A lysine near the end of a helix sits in the middle of this site, surrounded by the heavy-chain loops of an antibody Fv. The target is a DUF3168 domain-containing protein from Lachnospiraceae. Nothing here is measured: structures and binding effects alike are computational predictions.

Target sequence: MKTAEQAIHDCLWKYLAAKLPVYESRPMKDVGYPFGDFEDFSTGYLATKGRALPQITVNLNIWDKHEKRSNVSAICSHLMDYARGLEKAYGYEVSLRISDSTFTINEDRTVTPSIWRGMVSLVFDIL

Starting Fv: VH: QITLKESGPTLVKPTQTLTLTCSFSGFSATDFDFVVGWIRQPPGKALEWLALITSYDTKQHTTSLKTRLTISKDTSKNQVVLTMTNMDPVDTATYYCARLFINEVTGSLTIDIWGQGTTVTVSS VL: ELVLTQPPSVSAAPGQKVTISCSGSSSSLGDYDISWYQQLPGTAPKLLIYDDDERPSGIPDRFSGSKSGTSATLGITGLQTGDEADYYCGTFDFRKRVYVFGGGTELTVL

Predicted complex (target, then binder):
């Protein structure tokens, strides 16, 4: 059986893999663009009356070339829409906490030409 | 109604490059969920997936042939082009283009609409 | 790499039920969404079943799909001579990002 964290990871991975190359961590070699990578997952707990409910935070990135900022914007926006509609992950009942979830598009100038990074942070409540 | 049609040469000599065009209607290469792929089938043999291309211009090729395959799209013409280099008689097959759909609920990727196919013979 | 294995052939009489299996090379198909394709003689394949057990519009309910453990199954009831075809299972291997077909099963209706 999958943990709740792994279940969410696998749903996001499957969704992204249908659209672009995806990696467990940022590749050390040039793998071309666009691509996505995962940064970190954390499990927190929301205390309620008599319970602690799991809350999963996922951070990941979408990368594309200098001339392709609009791709990064579109991929991040569609990923937010998918995550917002996700109600089940491998037998877990889940819900995106939209108020704590964000994406930010930043230019990475450490290479020439520069590249775009969509930094996506998703927070899921396990119901 | 969604349709796809393959076009290109039916006879190619060994070592030549094959170029196939998929012309489609009823959906657009600008759709955010656009996915078109190519599948081939040698005479009397199983289906073999070759490549796909998405709305974001991301591409995927079957591992065994990826150095020989190029896939591209022309969004203004609603066309997808497959190029396969260094053709060999074993590459004789019927080549299909197909639309794939992404189930936005499950994340699955499925081949839902197939073209009629075009038969390519590789012979001296 | 994922390999999908199907029996080379199956046969049954008109009106009977037949099943066609699709077995994964890994220990489980639980993470994979299995599709089934029908290829009538001399024609392009057609989608019969997606997401293990869903029928697209226009596919009669005598075609059914299921998945359990390491295998998926296509079931056909009320066999008709027009069902004589090759049947392929397939799935997107989201780890390798490649589409994988089974070897195909030839159905003969006797």
């Amino acid at each position: 059986m999958k943990t709740a964290e792994q279940a969410i990871h696998d749903c996001l991975w499957k969704y992204l893999a249908a659209k672009l190359p995806v990696y467990e961590s940022r590749p050390m070699k040039d793998v071309g663009y666009p691509f996505g990578d995962f940064e970190d997952f954390s499990t927190g707990y929301l205390a309620t009356k008599g319970r602690a409910l799991p809350q999963i935070t996922v951070n990941l990135n979408i990368w594309d070339k200098h001339e392709k900022r609009s791709n990064v914007s579109a991929i991040c926006s569609h990923l937010m829409d998918y995550a917002r509609g996700l109600e089940k992950a491998y037998g877990y009942e889940v819900s995106l906490r939209i108020s704590d979830s964000t994406f930010t598009i930043n230019e990475d100038r450490t290479v020439t030409p520069s590249i775009w990074r969509g930094m996506v942070s998703l927070v899921f409540d396990i119901l | 109604q969604i349709t796809l049609k393959e076009s290109g040469p039916t006879l190619v000599k060994p070592t030549q490059t094959l170029t196939l065009t998929c012309s489609f209607s009823g959906f657009s290469a600008t759709d955010f969920d656009f996915v078109v792929g190519w599948i081939r089938q040698p005479p009397g043999k199983a289906l073999e997936w070759l490549a796909l291309i998405t709305s974001y211009d991301t591409k995927q090729h079957t591992t065994s042939l990826k150095t020989r395959l190029t896939i591209s799209k022309d969004t203004s013409k609603n066309q997808v082009v497959l190029t396969m280099t260094n053709m060999d008689p074993v590459d004789t097959a019927t080549y299909y283009c197909a639309r794939l759909f992404i189930n936005e609920v499950t994340g699955s990727l499925t081949i839902d609409i197939w073209g009629q196919g075009t038969t390519v013979t590789v012979s001296s | 790499e994922l390999v999908l294995t199907q029996p080379p052939s199956v046969s049954a009489a008109p009106g009977q039920k037949v099943t066609i299996s699709c077995s994964g090379s890994s220990s489980s198909l639980g993470d994979y969404d299995i599709s089934w394709y029908q290829q009538l003689p001399g024609t392009a394949p057609k989608l019969l079943i997606y997401d293990d057990d869903e029928r697209p519009s226009g596919i009669p309910d005598r075609f059914s799909g299921s998945k359990s453990g390491t295998s998926a199954t296509l079931g056909i009831t009320g066999l008709q001579t027009g069902d004589e075809a090759d049947y392929y299972c397939g799935t997107f291997d989201f780890r390798k990002r490649v589409y994988v077909f089974g070897g195909g099963t030839e159905l003969t209706v006797l």

Numbering is sequential along each chain. Binder residues are marked heavy or light, and the rest, including that lysine, K19, are the target's. Each variant is built on and compared with the incumbent, the best design so far.

Is binding better after heavy F32S and T58N, or not?

Prediction: It's worse. Heavy N58 still rests against L20 and P21 but loses the threonine's contact with P34 and its hydrogen bond to the K19 backbone. Heavy S32 keeps the H78 contact and adds a backbone hydrogen bond with K19, apparently without compensating. The starting design remains the incumbent.

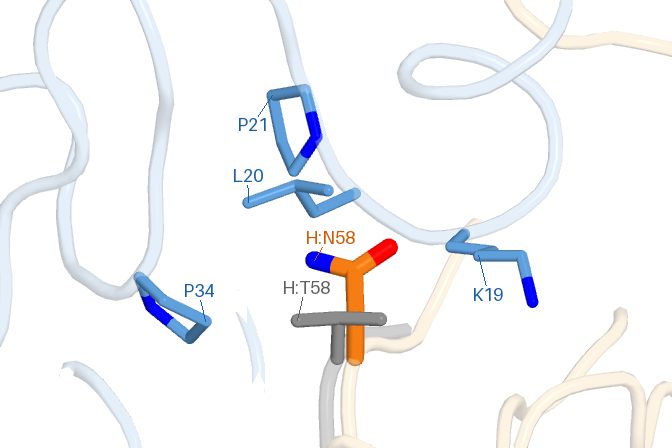
Heavy T58N, old side chain gray and new orange, with target K19, L20, P21 and P34 in blue. In every panel, a dashed line is a polar contact in that particular model; only those that persist from model to model count as bonds in the text.

How do light D31F and R97I affect recognition of the target?

Prediction: Recognition suffers greatly. Light R97 donates hydrogen bonds to the backbone of A17 and L20, which an isoleucine side chain cannot do, and only packing against A17 survives. Light F31 trades a salt bridge with K2 for contact with D10.

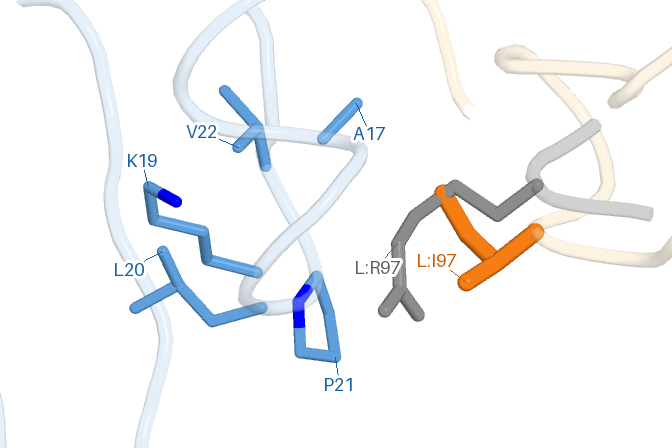
Light R97I beside target A17, L20 and P21.

Does the variant with light D31N, R95S and R97S improve binding?

Prediction: No, it is a large regression. The salt bridges from light 31 to K2 and light 95 to D10 disappear. Serine at light 97 seems too short to reach A17, L20 and P21.

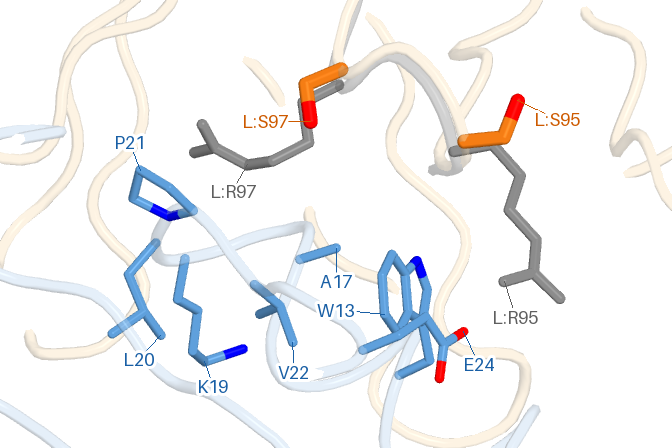
Light R97S and R95S near target W13, A17, L20 and P21.

How would you characterise the effect of light D31L and R95K?

Prediction: Neutral, with binding about the same. Those two salt bridges vanish again, and both new side chains only graze the target. The bridges therefore look dispensable, which points to light 97 as the likelier source of the two preceding losses. The incumbent stays.

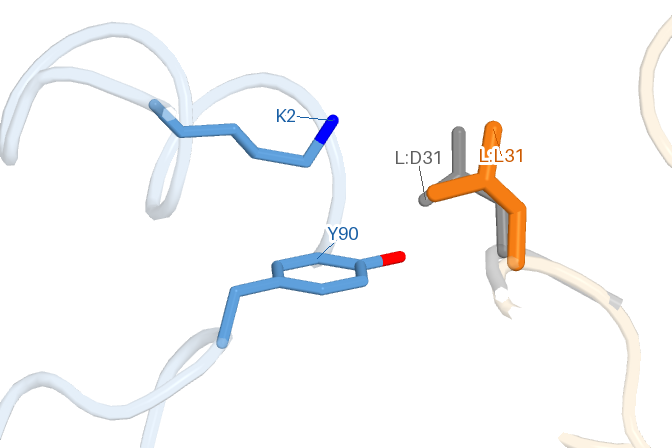
Light D31L near target K2 and Y90.

Is binding better after heavy Y56D, heavy E104L and light D33G, or not?

Prediction: It's worse. Heavy D56 gains a salt bridge with K19 but gives up the tyrosine's N71 contact and hydrogen bond to H78. Heavy L104 exchanges its own bridge with K19 for packing against Y15, while light G33 loses the bridge to K14.

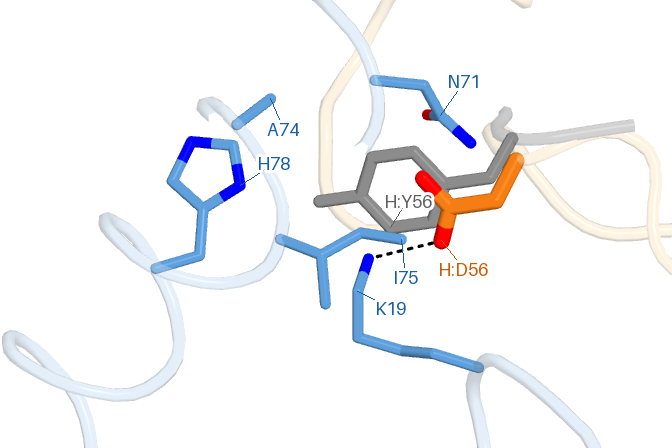
Heavy Y56D among target K19, N71, I75 and H78.

What happens to recognition with heavy T58Y and G107Q?

Prediction: It suffers badly. Heavy Y58 lies against K19, L20 and P21, without the threonine's hydrogen bond or P34 contact. Heavy Q107 reaches K14, Y15 and Y82, so added contact alone does not ensure a gain.

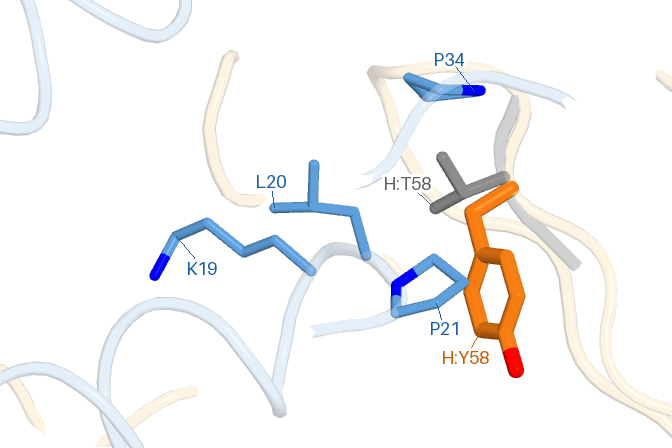
Heavy T58Y beside target K19, L20, P21 and P34.

Do light G30A and R97N represent an improvement in binding?

Prediction: No, a regression. Asparagine can donate hydrogen bonds, but light N97 is probably too short to replace the arginine's and merely brushes A17 and P21. Light A30 loses a faint contact with Y90.

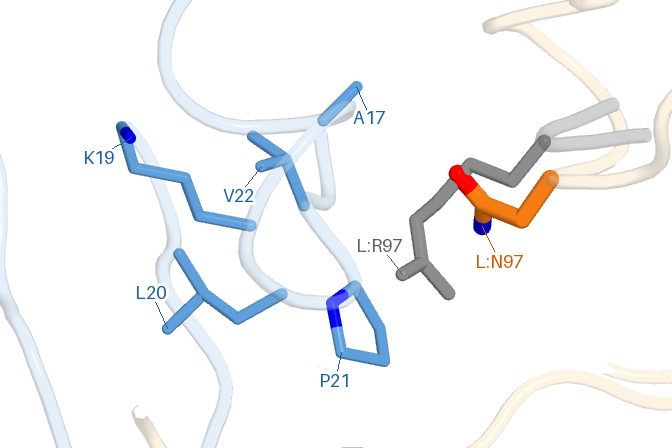
Light R97N beside target A17, L20 and P21.

What is the effect of heavy T58F and V105Y on binding?

Prediction: Unfavourable, as binding suffers. Another ring at heavy 58 meets K19, L20 and P21 while giving up P34 and the bond to the K19 backbone. Heavy Y105, despite its size, only skims Y82, G85 and L86.

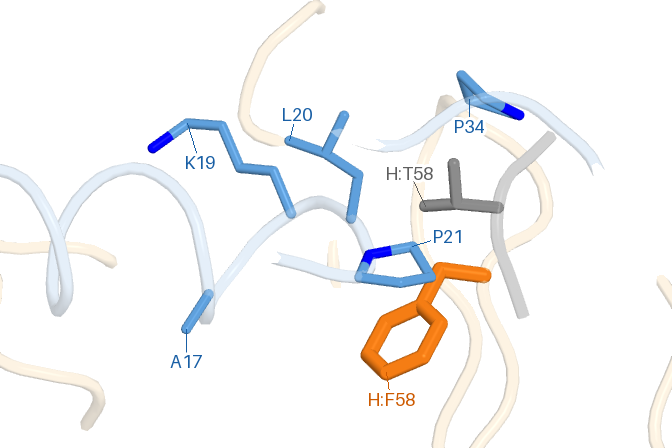
Heavy T58F beside target K19, L20, P21 and P34.

Is binding better after light F94R and R97K, or not?

Prediction: It's far worse. Light F94 lies against W13 and K14, whereas arginine loses W13 and puts a positive charge near that of K14. Light K97 keeps its charge and the P21 contact but makes neither hydrogen bond to the target backbone. Either swap could be responsible.

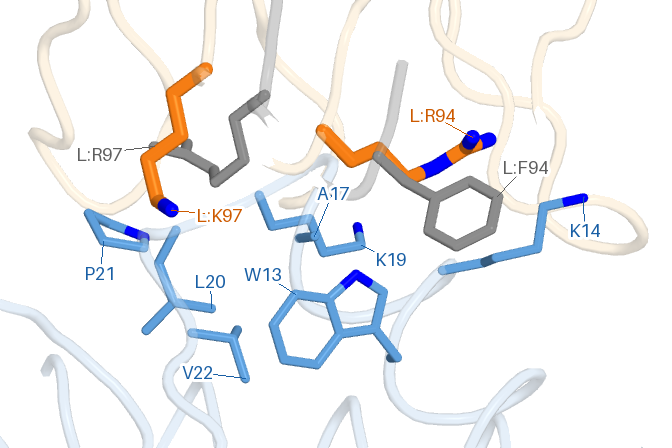
Light R97K and F94R near target W13, K14, A17, L20 and P21.

Could you explain how light D33T and F92Y affect recognition?

Prediction: It looks essentially the same. Light Y92 preserves the ring's packing with A17 and A18 and adds a hydrogen bond to the A17 backbone, while light T33 loses the K14 salt bridge. These changes may cancel, or both may matter little. Neither swap is kept.

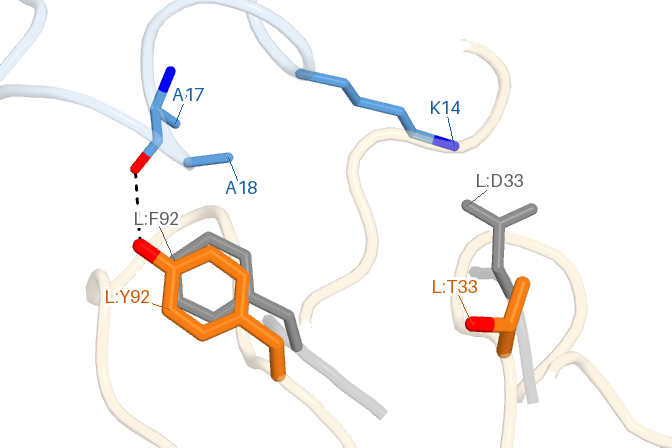
Light F92Y and D33T beside target K14, A17 and A18.

Does the variant with heavy T58V, light R95K and light R97L improve binding?

Prediction: Yes, an improvement. The swapped residues do not explain it, since heavy V58 and light L97 lose their hydrogen bonds and light K95 loses the D10 bridge. The gain may come from a shifted pose, in which heavy F32 also meets K19 and I75, and heavy D33 forms a salt bridge with K19. This variant becomes the incumbent, with all three swaps.

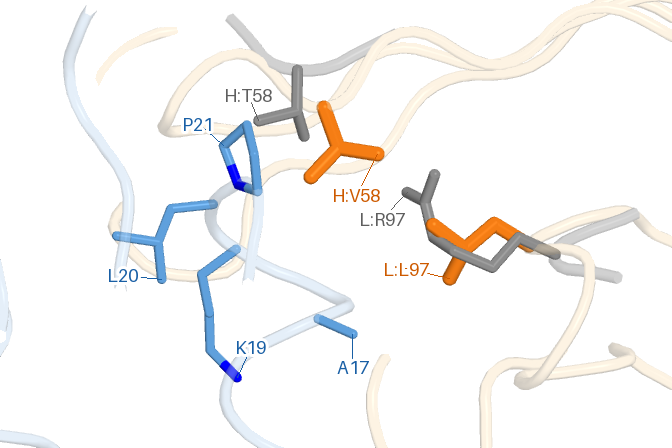
Heavy T58V and light R97L near target A17, K19, L20 and P21, with the old binder laid onto the new pose.

How would you characterise the effect of heavy E104M and light F94D?

Prediction: Strongly unfavourable. In the incumbent, light F94 rests on K14 and heavy E104 grazes Y15 and Y82. The variant cannot be placed reliably on the target, so its contacts offer no explanation, though a large loss again accompanies removal of the light 94 ring.

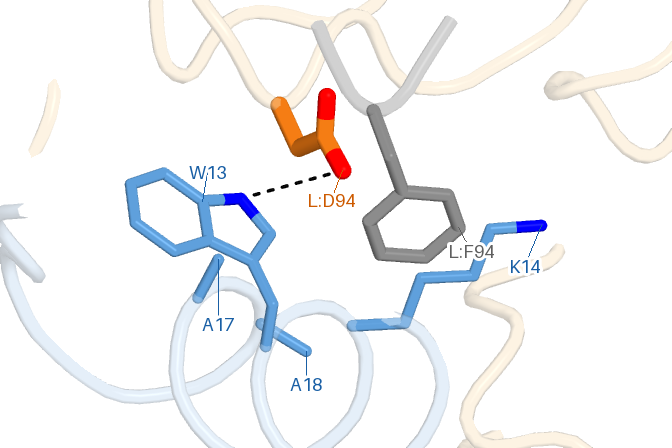
Light F94D with target W13, K14, A17 and A18.

Is binding better after heavy F32D and light L97R, or not?

Prediction: Better, yes. Where phenylalanine offers only packing, heavy D32 forms a salt bridge with K19 and hydrogen bonds to Y15 and H78, a plausible match for these polar neighbours. The restored light R97 bonds to the A17 backbone and meets P21. Both swaps enter the incumbent, and their contributions cannot be separated.

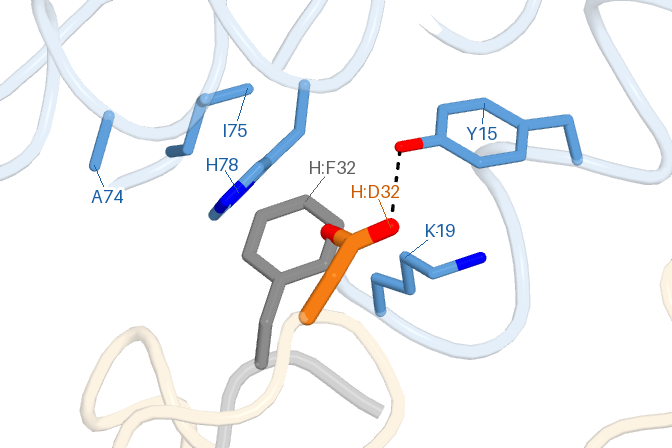
Heavy F32D among target Y15, K19, I75 and H78.

How does recognition respond to heavy T30S, I102E and L109I?

Prediction: It suffers severely. Heavy E102 replaces nonpolar packing against A18 and K19 with a salt bridge to K19, while heavy E104 loses the one it has in the incumbent. Packing thus seems to be sacrificed for no extra bridge. Heavy I109 settles against A18, and heavy S30 loses a marginal contact with H78.

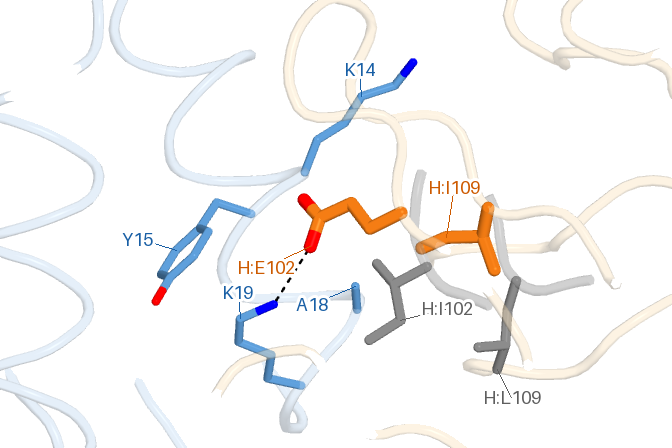
Heavy I102E and L109I near target K14, Y15, A18 and K19.

Do heavy V58T and L109T represent an improvement in binding?

Prediction: Yes, an improvement. Threonine resembles valine in shape, so heavy T58 keeps the packing with L20, P21 and P34, and its hydroxyl restores the hydrogen bond to the K19 backbone. Heavy 109 hardly meets A18 before or after. The hydroxyl is a plausible cause, though neither swap is tested alone. Both carry forward.

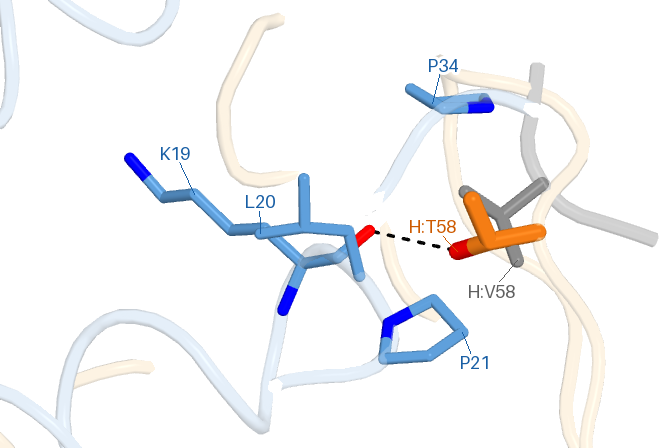
Heavy V58T beside target K19, L20, P21 and P34.

What is the effect of heavy V35L and T58E on binding?

Prediction: Unfavourable, as binding weakens. Heavy E58 retains the packing, but a carboxylate cannot donate the threonine's hydrogen bond. Heavy D32 also loses its salt bridge with K19, while heavy 35 stays at the fringe of A18. The incumbent stands.

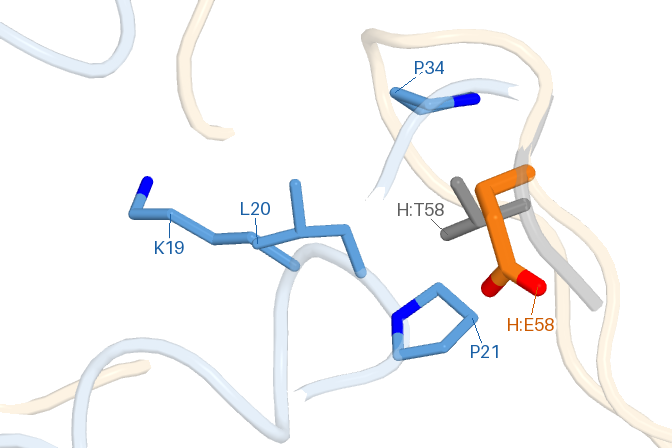
Heavy T58E beside target K19, L20, P21 and P34.

Which design comes out best overall?

It is the variant formed by heavy V58T and L109T, predicted to bind far better than the start and with a confidently modelled interface. With heavy T58 and light R97 both restored, its net swaps are heavy F32D, heavy L109T and light R95K.

Its sequence: VH: QITLKESGPTLVKPTQTLTLTCSFSGFSATDDDFVVGWIRQPPGKALEWLALITSYDTKQHTTSLKTRLTISKDTSKNQVVLTMTNMDPVDTATYYCARLFINEVTGSTTIDIWGQGTTVTVSS VL: ELVLTQPPSVSAAPGQKVTISCSGSSSSLGDYDISWYQQLPGTAPKLLIYDDDERPSGIPDRFSGSKSGTSATLGITGLQTGDEADYYCGTFDFKKRVYVFGGGTELTVL

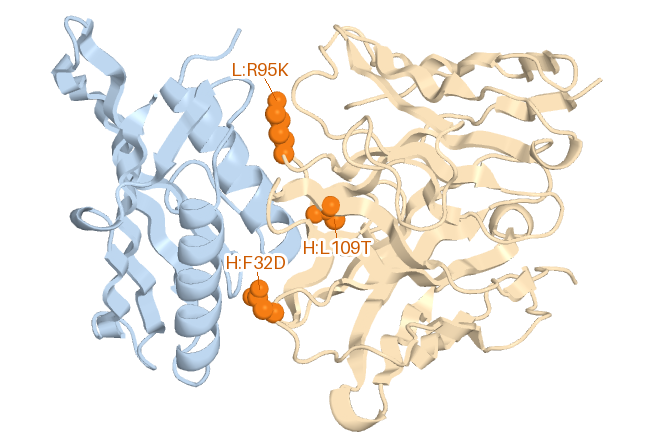
The final complex, target pale blue and binder pale orange, with side chains that differ from the start as orange spheres.

What does this target want from a binder?

The predictions favour enclosing K19 with mixed chemistry: an aspartate at heavy 32 for its charge, threonines at heavy 54 and 58 for its backbone, and heavy Y56 and I102 for packing. On the light chain they favour rings at 92 and 94, against A17 and A18 and against W13 and K14 respectively, plus an arginine at 97 to reach the backbone of A17 and L20. The salt bridges from light 31, 33 and 95 appear more negotiable.

They argue against rings or longer polar side chains at heavy 58, charge at light 94 or heavy 102, and most replacements of light R97. These preferences are inferred from combined swaps and depend on context, since one improved variant lacks both heavy T58 and light R97.